# A minibinder for a DUF1579 domain-containing protein

An arginine on a loop, flanked by acidic neighbours, marks one edge of the binding site on this DUF1579 domain-containing protein from Actinoplanes. Beside it lie strands bearing aromatic side chains, bordered by proline-containing loops. The structures and binding effects described here all come from computation, and none has been measured.

Target sequence: MVAGTADGRDPAERGPHEQAVVEHSVTLGGQDRSGDPGPGAAQEGSRRRAGGGPTLAGMTLVEELVADRPWVGHEPEMELYGRLIGTWDVVNRFYAEDRAEWVTGTVVWTFGWVLAGHTVQDVMWFTGPGPDGGPRRVTGSTVRHYDPAGKCWAVVWFSPTSKIFTLTGRGGDDGDIVQEGTQPDGRPIRWLFTEVTRESFRWLGYVSDDQGETWRLVQEMRAARR

Starting binder, 86 residues: SDDEIVAYAYDKIIGLSDDDDNEEDFIEEFLGADEEEAKRYYKALLKIERRIKKEGIKPSPKARIVFEYILNYFAFFFRYDDIDAD

Folding the sequences together gives this model.
């Protein structure tokens, strides 16, 4: 495995094989559809009149989804990703196979507790290089949901398009976070959070061309807490 | 066609001058395309980059900033795809 450098310079030109994200869903168990939902659930809002109807009960999706703390009673386990909560300014280096070169840019990466603290969700915005004060673009969101039975995390990355990556997350050596999955072409991937402190972390993206025997670095992010 | 897309993108992006103020419209157009159209745009931008480098073309400062933004965005967006330029 060849690791990239930490100083933002392009690493050796050796990894032309960047593959499409595996698009599949993790089936976490069957849904119980035998419950009796009742036929009238669809009509709650219809009794209100146009124009003057009451607003929703003051709750938005953000208010319903976002939590201010980890899952009560599981705080030690939730700390694995809980260290990442907040917003980060990120120097993002990635190997662009179509350009045969490493590209350096910037993203803003924000992590939050969601789903009553059972889940850590992020969003990433591409910001540059580009016009100052110009537009930024969402590049993806990851949901990281803790499974206490497996003592691991279901990790699902969504692009704003058709790409969905599914990985399993676990603690590694020295406080690292190791996320592992497989591309559609069968090549293993490994996405790591490493050198994690309260104020900074490094993220490394690897792919294997030999079924996990060696690992090729294809992306490095260096984050500083905003 | 692909040649038409290259010509269009070249005209709209590389043809920007510092006096133009419509560059955000082009950014929104290129980045707002659906995935298949975005792939065609990205391939066109790759051809344009190679042409600029080969021919020593020197775009205006604004054109260079806008081109780099869109090209780098697509390169990042498609980083898990194998998209070759012709």
């Amino acid at each position: 495995m060849v690791a990239g450098t930490a100083d933002g310079r392009d690493p050796a030109e050796r990894g032309p094989h960047e593959q499409a994200v595996v698009e599949h869903s993790v089936t976490l168990g069957g849904q119980d559809r035998s419950g009796d939902p009742g036929p009238g659930a669809a009509q709650e809002g219809s009794r209100r009149r146009a124009g003057g109807g009451p607003t929703l009960a003051g709750m938005t999706l953000v208010e319903e989804l976002v939590a201010d703390r980890p899952w009560v009673g599981h705080e030690p386990e939730m700390e694995l990703y809980g260290r990442l909560i907040g917003t980060w300014d990120v120097v993002n280096r990635f190997y662009a196979e179509d350009r045969a070169e490493w590209v350096t840019g910037t993203v803003v990466w924000t992590f939050g507790w969601v789903l009553a603290g059972h889940t850590v969700q992020d969003v990433m915005w591409f910001t540059g290089p580009g016009p100052d004060g110009g537009p930024r673009r969402v590049t993806g969101s990851t949901v990281r949901h803790y499974d206490p039975a497996g003592k691991c995390w279901a990790v699902v990355w969504f692009s704003p398009t058709s790409k969905i990556f599914t990985l399993t997350g676990r603690g590694g050596d020295d406080g690292d976070i190791v996320q592992e999955g497989t591309q559609p072409d069968g090549r293993p991937i490994r996405w790591l959070f490493t050198e994690v402190t309260r104020e900074s972390f490094r993220w490394l993206g690897y792919v294997s061309d030999d079924q996990g025997e060696t690992w090729r670095l294809v992306q490095e992010m260096r984050a500083a807490r905003r | 066609s692909d040649d038409e897309i290259v010509a269009y993108a070249y005209d709209k992006i590389i043809g920007l001058s510092d006096d133009d103020d419509n560059e955000e419209d082009f950014i929104e157009e290129f980045l707002g395309a659906d995935e298949e159209e975005a792939k065609r745009y990205y391939k066109a931008l790759l051809k344009i980059e190679r042409r600029i480098k080969k021919e020593g073309i020197k775009p205006s400062p604004k054109a260079r900033i806008v081109f780099e933004y869109i090209l780098n965005y697509f390169a990042f967006f498609f980083r898990y795809d194998d998209i070759d330029a012709d």

The binder lays helix 4 across the target's strands and follows it with a loop, while helices 2 and 3 meet the edges of the site. Each step mutates the best design so far and is compared with it.

## Step 1. Ile65 to Val and Phe76 to Trp

Mutating Ile65 to Val and Phe76 to Trp in helix 4 leaves predicted affinity about the same. Either residue at position 65 only grazes a target loop. Phe76 sits among the target's Asn92, Phe94, Met124, Phe126 and Thr139, and tryptophan keeps the phenylalanines and threonine while trading the others for Gln219. The patch apparently accommodates a larger ring, but neither mutation is kept.

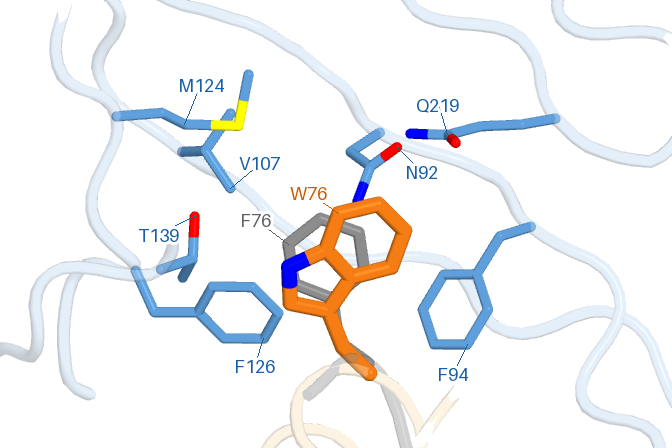
Phe76 to Trp, with the old side chain gray, the new one orange, and target residues including Phe94, Phe126 and Gln219 blue. The close-ups each come from a single predicted structure, whose polar contacts are dashed; the text goes by what most predictions agree on, which may be fewer bonds.

## Step 2. Asp81 to Tyr

Asp81 to Tyr, in the loop after helix 4, is predicted to impair binding. Aspartate forms a salt bridge with the target's Lys163. With tyrosine, the binder sits differently, touching the target's Pro160 and Thr161 and hydrogen bonding to Thr161 and the Val138 backbone. These contacts seem not to repay the lost charge pair, and Asp81 stays.

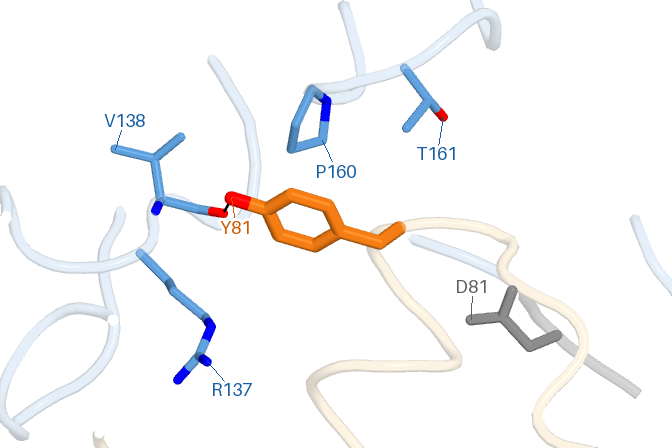
Asp81 to Tyr near target Val138, Pro160 and Thr161, with the old binder laid onto the new pose.

## Step 3. Asp84 to Glu

The calculation is indifferent to Asp84 to Glu. This loop aspartate only brushes the target's Asp98, and the longer glutamate puts a like charge close to it without gaining a partner. Asp84 is retained.

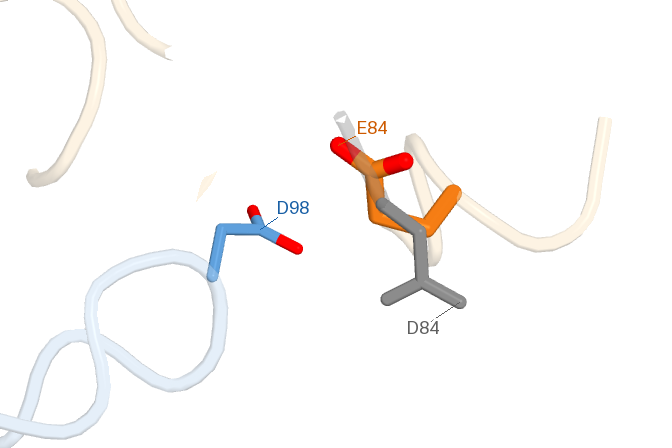
Asp84 to Glu beside target Asp98.

## Step 4. Tyr42 to Leu and Arg79 to Tyr

With Tyr42 to Leu and Arg79 to Tyr, predicted affinity decreases sharply. Beforehand, Tyr42 in helix 3 rests against the target's Asp98, and loop residue Arg79 against its Glu18. The variant cannot be placed reliably on the target, and this step alone cannot divide the blame. Both mutations are dropped.

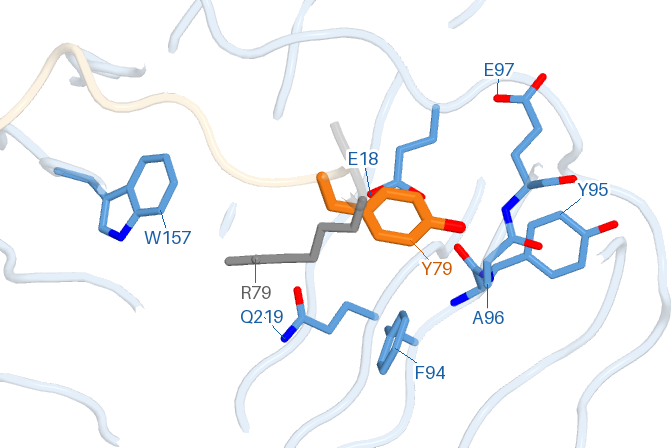
Arg79 to Tyr, overlaid on the earlier pose near target Glu18, Phe94 and Trp157.

## Step 5. Tyr42 to Phe

Tyr42 to Phe alone is expected to give a much weaker binder. The tyrosine lies against the target's Asp98, and without its hydroxyl no dependable binding arrangement emerges. Leucine also lacks this group, so both variants suggest a need for a hydrogen bond donor beside that carboxylate. Tyr42 stays.

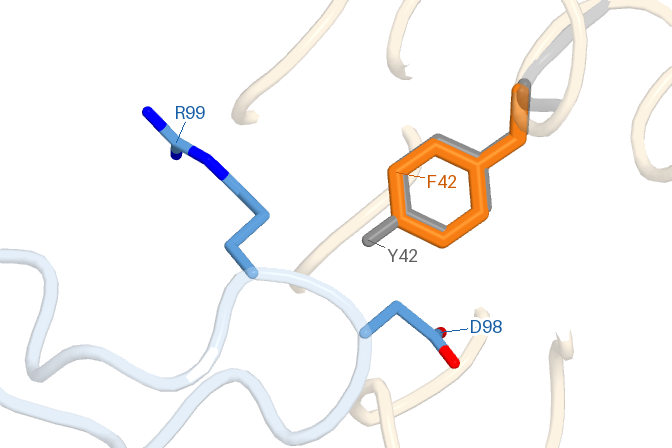
Tyr42 to Phe, overlaid on the earlier pose beside target Asp98 and Arg99.

## Step 6. Arg79 to Lys

Predicted affinity is essentially unchanged by Arg79 to Lys. The binder shifts, and the side chain exchanges the target's Glu18 for Phe94. The original contact therefore looks dispensable, at least when the residue remains long and positive. The starting design remains the best so far.

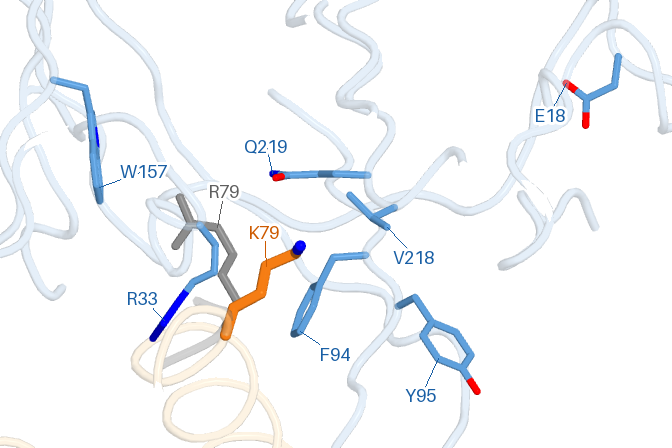
Arg79 to Lys among target residues including Glu18, Phe94 and Gln219.

## Step 7. Tyr69 to Phe and Leu71 to Ala

Together, Tyr69 to Phe and Leu71 to Ala are strongly disfavored by the calculation. In helix 4, Tyr69 nestles against the target's Phe126 and its loop from Pro129 to Pro131, and hydrogen bonds to the backbone of Pro135. The binder's Leu71 leans on the target's Arg99. The variant has no trustworthy placement, which could reflect the missing hydroxyl, the shortened side chain or both. Neither mutation is kept.

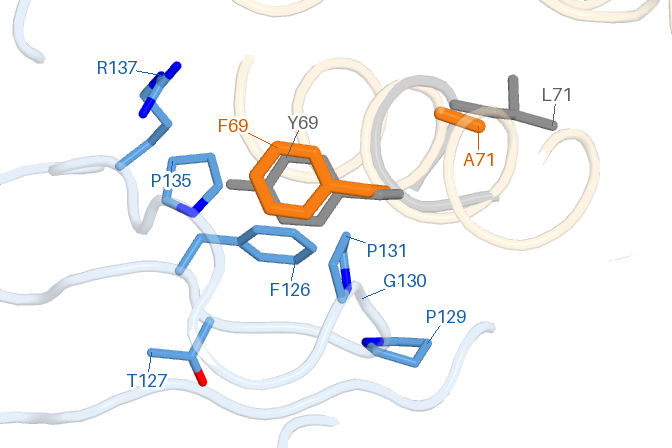
Tyr69 to Phe and Leu71 to Ala, overlaid on the earlier pose with target Phe126, Pro131 and Pro135.

## Step 8. Ala75 to Ser

Ala75 to Ser, in helix 4, is predicted to improve binding. Serine preserves alanine's contact with the target's Phe94 and adds a hydrogen bond to Arg99, probably because its hydroxyl offers a polar partner with little extra bulk. Elsewhere, the binder's Phe78 now meets the target's Thr161. This becomes the best design so far.

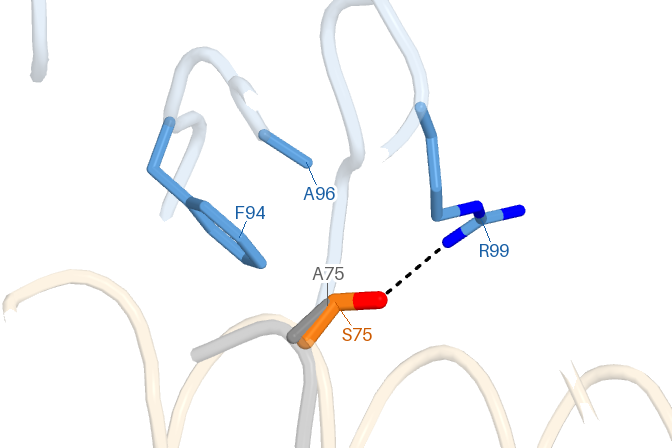
Ala75 to Ser with target Phe94, Ala96 and Arg99.

## Step 9. Phe78 to Arg

Predicted affinity is far lower after Phe78 to Arg. Phenylalanine, at the end of helix 4, touches the target's Thr161, whereas the arginine variant finds no convincing fit. A flexible, charged chain may disturb packing that the ring supports, though one contact hardly explains so large an effect. Phe78 is retained.

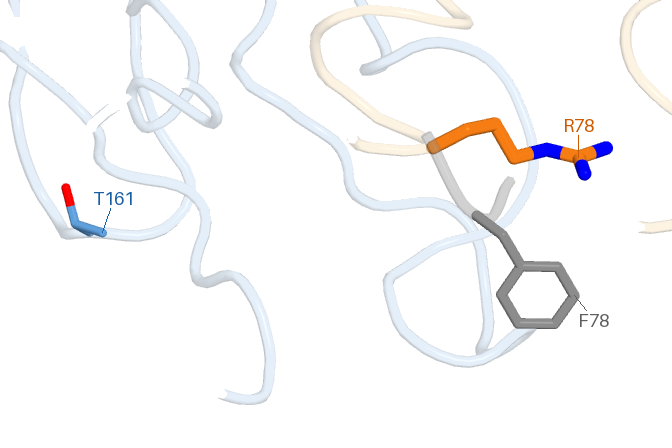
Phe78 to Arg near target Thr161.

## Step 10. Phe76 to Tyr

Phe76 to Tyr is predicted to impair binding severely. Phenylalanine occupies the largely nonpolar patch around the target's Phe94, Met124 and Phe126, and with tyrosine the binder's position becomes uncertain. Since tryptophan is tolerated in step 1, size alone is an unlikely cause. More plausibly, a hydroxyl at the ring's tip is costly to bury here. Phe76 stays.

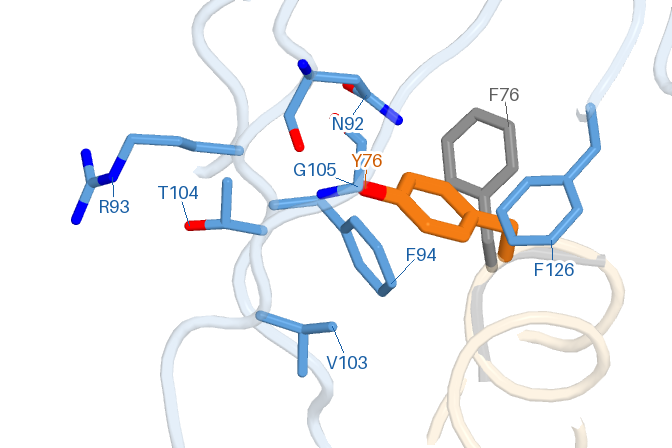
Phe76 to Tyr, overlaid on the earlier pose among target Asn92, Phe94 and Phe126.

## Step 11. Glu49 to Leu

Mutating Glu49 to Leu in helix 3 greatly decreases predicted affinity. Glutamate forms a salt bridge with the target's Arg99, although it also lies near the negative Glu101. Leucine removes both attraction and repulsion, and no reliable complex results. The salt bridge appears to matter more, and Glu49 is kept.

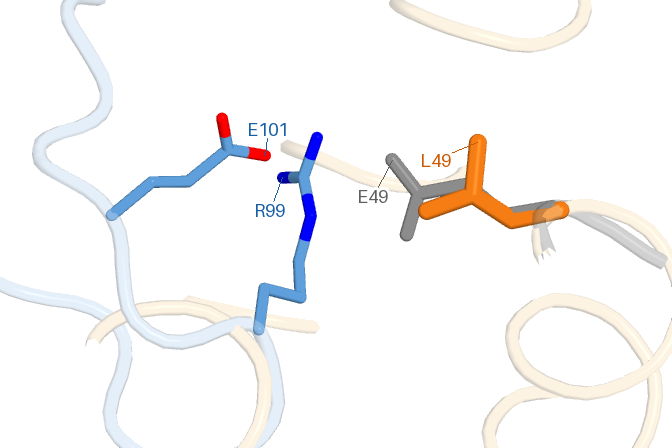
Glu49 to Leu, overlaid on the earlier pose beside target Arg99 and Glu101.

## Step 12. Leu31 to Tyr and Phe78 to His

The variant combining Leu31 to Tyr and Phe78 to His is expected to be a far weaker binder. In helix 2, Tyr31 still touches the target's Arg137 but loses the backbone hydrogen bond that Leu31 makes to it. His78 gives up the target's Thr161 and finds no lasting partner. The binder shifts, and its Ile27, Glu28 and Tyr69 lose their contacts with the target's Pro135. Either mutation could be responsible, and both are discarded.

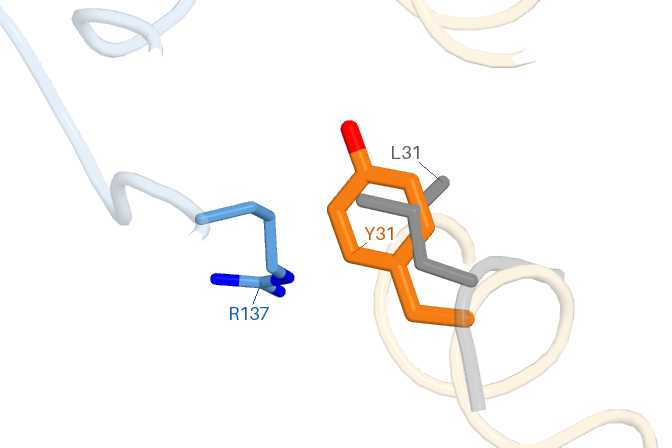
Leu31 to Tyr beside target Arg137, with the old binder laid onto the new pose.

## Step 13. Phe26 to Ile and Tyr80 to Phe

With Phe26 to Ile and Tyr80 to Phe, predicted affinity increases. Position 26, in helix 2, has no persistent target contact in either form. In the loop, Tyr80 lies against the target's Trp157, Lys163 and Phe165, while Phe80 meets Phe165 and Gln183. A less polar ring may suit this partly aromatic surface, but neither mutation is tested alone.

Elsewhere, the binder's Glu35 gains a hydrogen bond to the target's Thr161 as Phe78 loses touch with that residue, and its Ile65 and Ile83 reach the target's Pro129 and Asp98, respectively. Both mutations are carried forward.

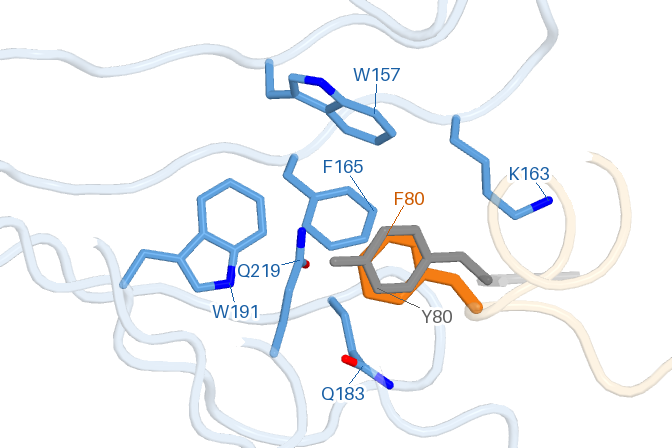
Tyr80 to Phe among target residues including Trp157, Phe165 and Gln183.

## Step 14. Phe77 to Ile

The calculation favors Phe77 to Ile, in helix 4. Phenylalanine touches the target's Pro160 and Thr161, and isoleucine only Thr161. As the binder shifts, its Glu35 exchanges the hydrogen bond to Thr161 for one to the target's Ser162 backbone. Its Ile27 and Ile65 leave the target's Pro129 and gain Pro131 and Gly130, respectively. The smaller side chain may let the helices settle more comfortably, and Ile77 joins the best design so far.

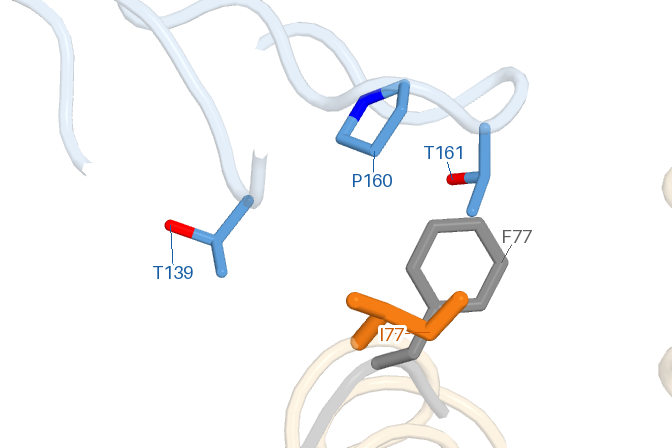
Phe77 to Ile with target Thr139, Pro160 and Thr161.

## Step 15. Ile65 to Thr

Ile65 to Thr makes little difference to predicted affinity. Both branched side chains rest against the target's Gly130 and Pro131, although the binder's Glu24 loses contact with the target's Pro135. The position seems to tolerate some polarity, but the mutation is not adopted.

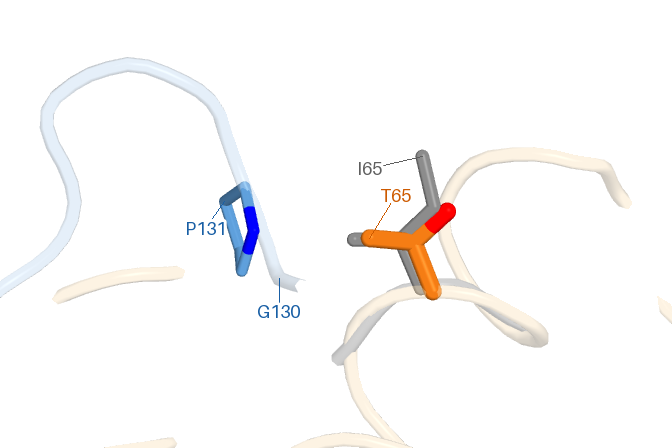
Ile65 to Thr beside target Gly130 and Pro131.

## Step 16. Ser75 to Gln

After Ser75 to Gln, predicted affinity is much lower. Glutamine touches the target's Phe94, Arg99 and Val103 but lacks serine's hydrogen bond to Arg99. The binder's Lys53 now approaches that like-charged arginine, and contacts rearrange along the target loop from Pro129 to Pro135. Given the results with alanine and serine, the longer chain probably crowds this spot. Ser75 stays.

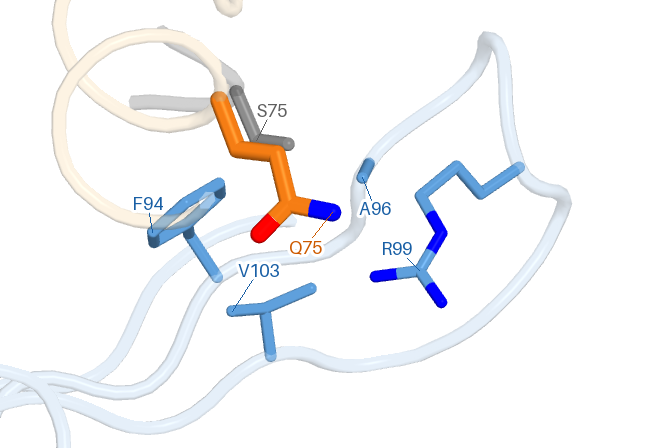
Ser75 to Gln with target Phe94, Arg99 and Val103.

## The resulting design

The best design overall comes from step 14 and carries Phe26 to Ile, Ala75 to Ser, Phe77 to Ile and Tyr80 to Phe. Its predicted affinity is far higher than that of the start, and its interface is modelled with confidence.

Final sequence: SDDEIVAYAYDKIIGLSDDDDNEEDIIEEFLGADEEEAKRYYKALLKIERRIKKEGIKPSPKARIVFEYILNYFSFIFRFDDIDAD

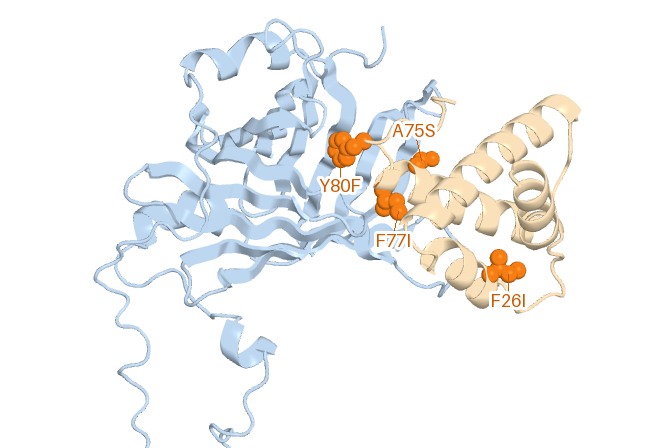
The whole final complex, with the target pale blue, the binder pale orange, and side chains that differ from the start as orange spheres.

## What this target wants from a binder

The predictions favor an aromatic centre on helix 4. Phe76 covers the target's nonpolar strands, with Tyr69 and Tyr73 alongside, both hydrogen bonding to the target's backbone. Isoleucine is preferred to phenylalanine at position 77. Phenylalanine fares best of the residues tried at 78, and also at 80, where the evidence comes only from a pairing with Ile26.

Around that centre, the predictions favor well-matched polar partners. The target's Arg99 takes a salt bridge from Glu49 and hydrogen bonds from Asn72 and the small Ser75. Its Asp98 accepts a hydrogen bond from Tyr42 in the final model, and its Lys163 and Arg137 pair with the binder's Asp81 and Glu28.

Binder positions 65, 79 and 84 appear to tolerate modest substitutions. The changes to avoid, according to the calculation, are removing the hydroxyl at 42, adding one at 76, placing a long side chain at 75 or arginine at 78, and replacing the acids at 49 and 81 with uncharged residues.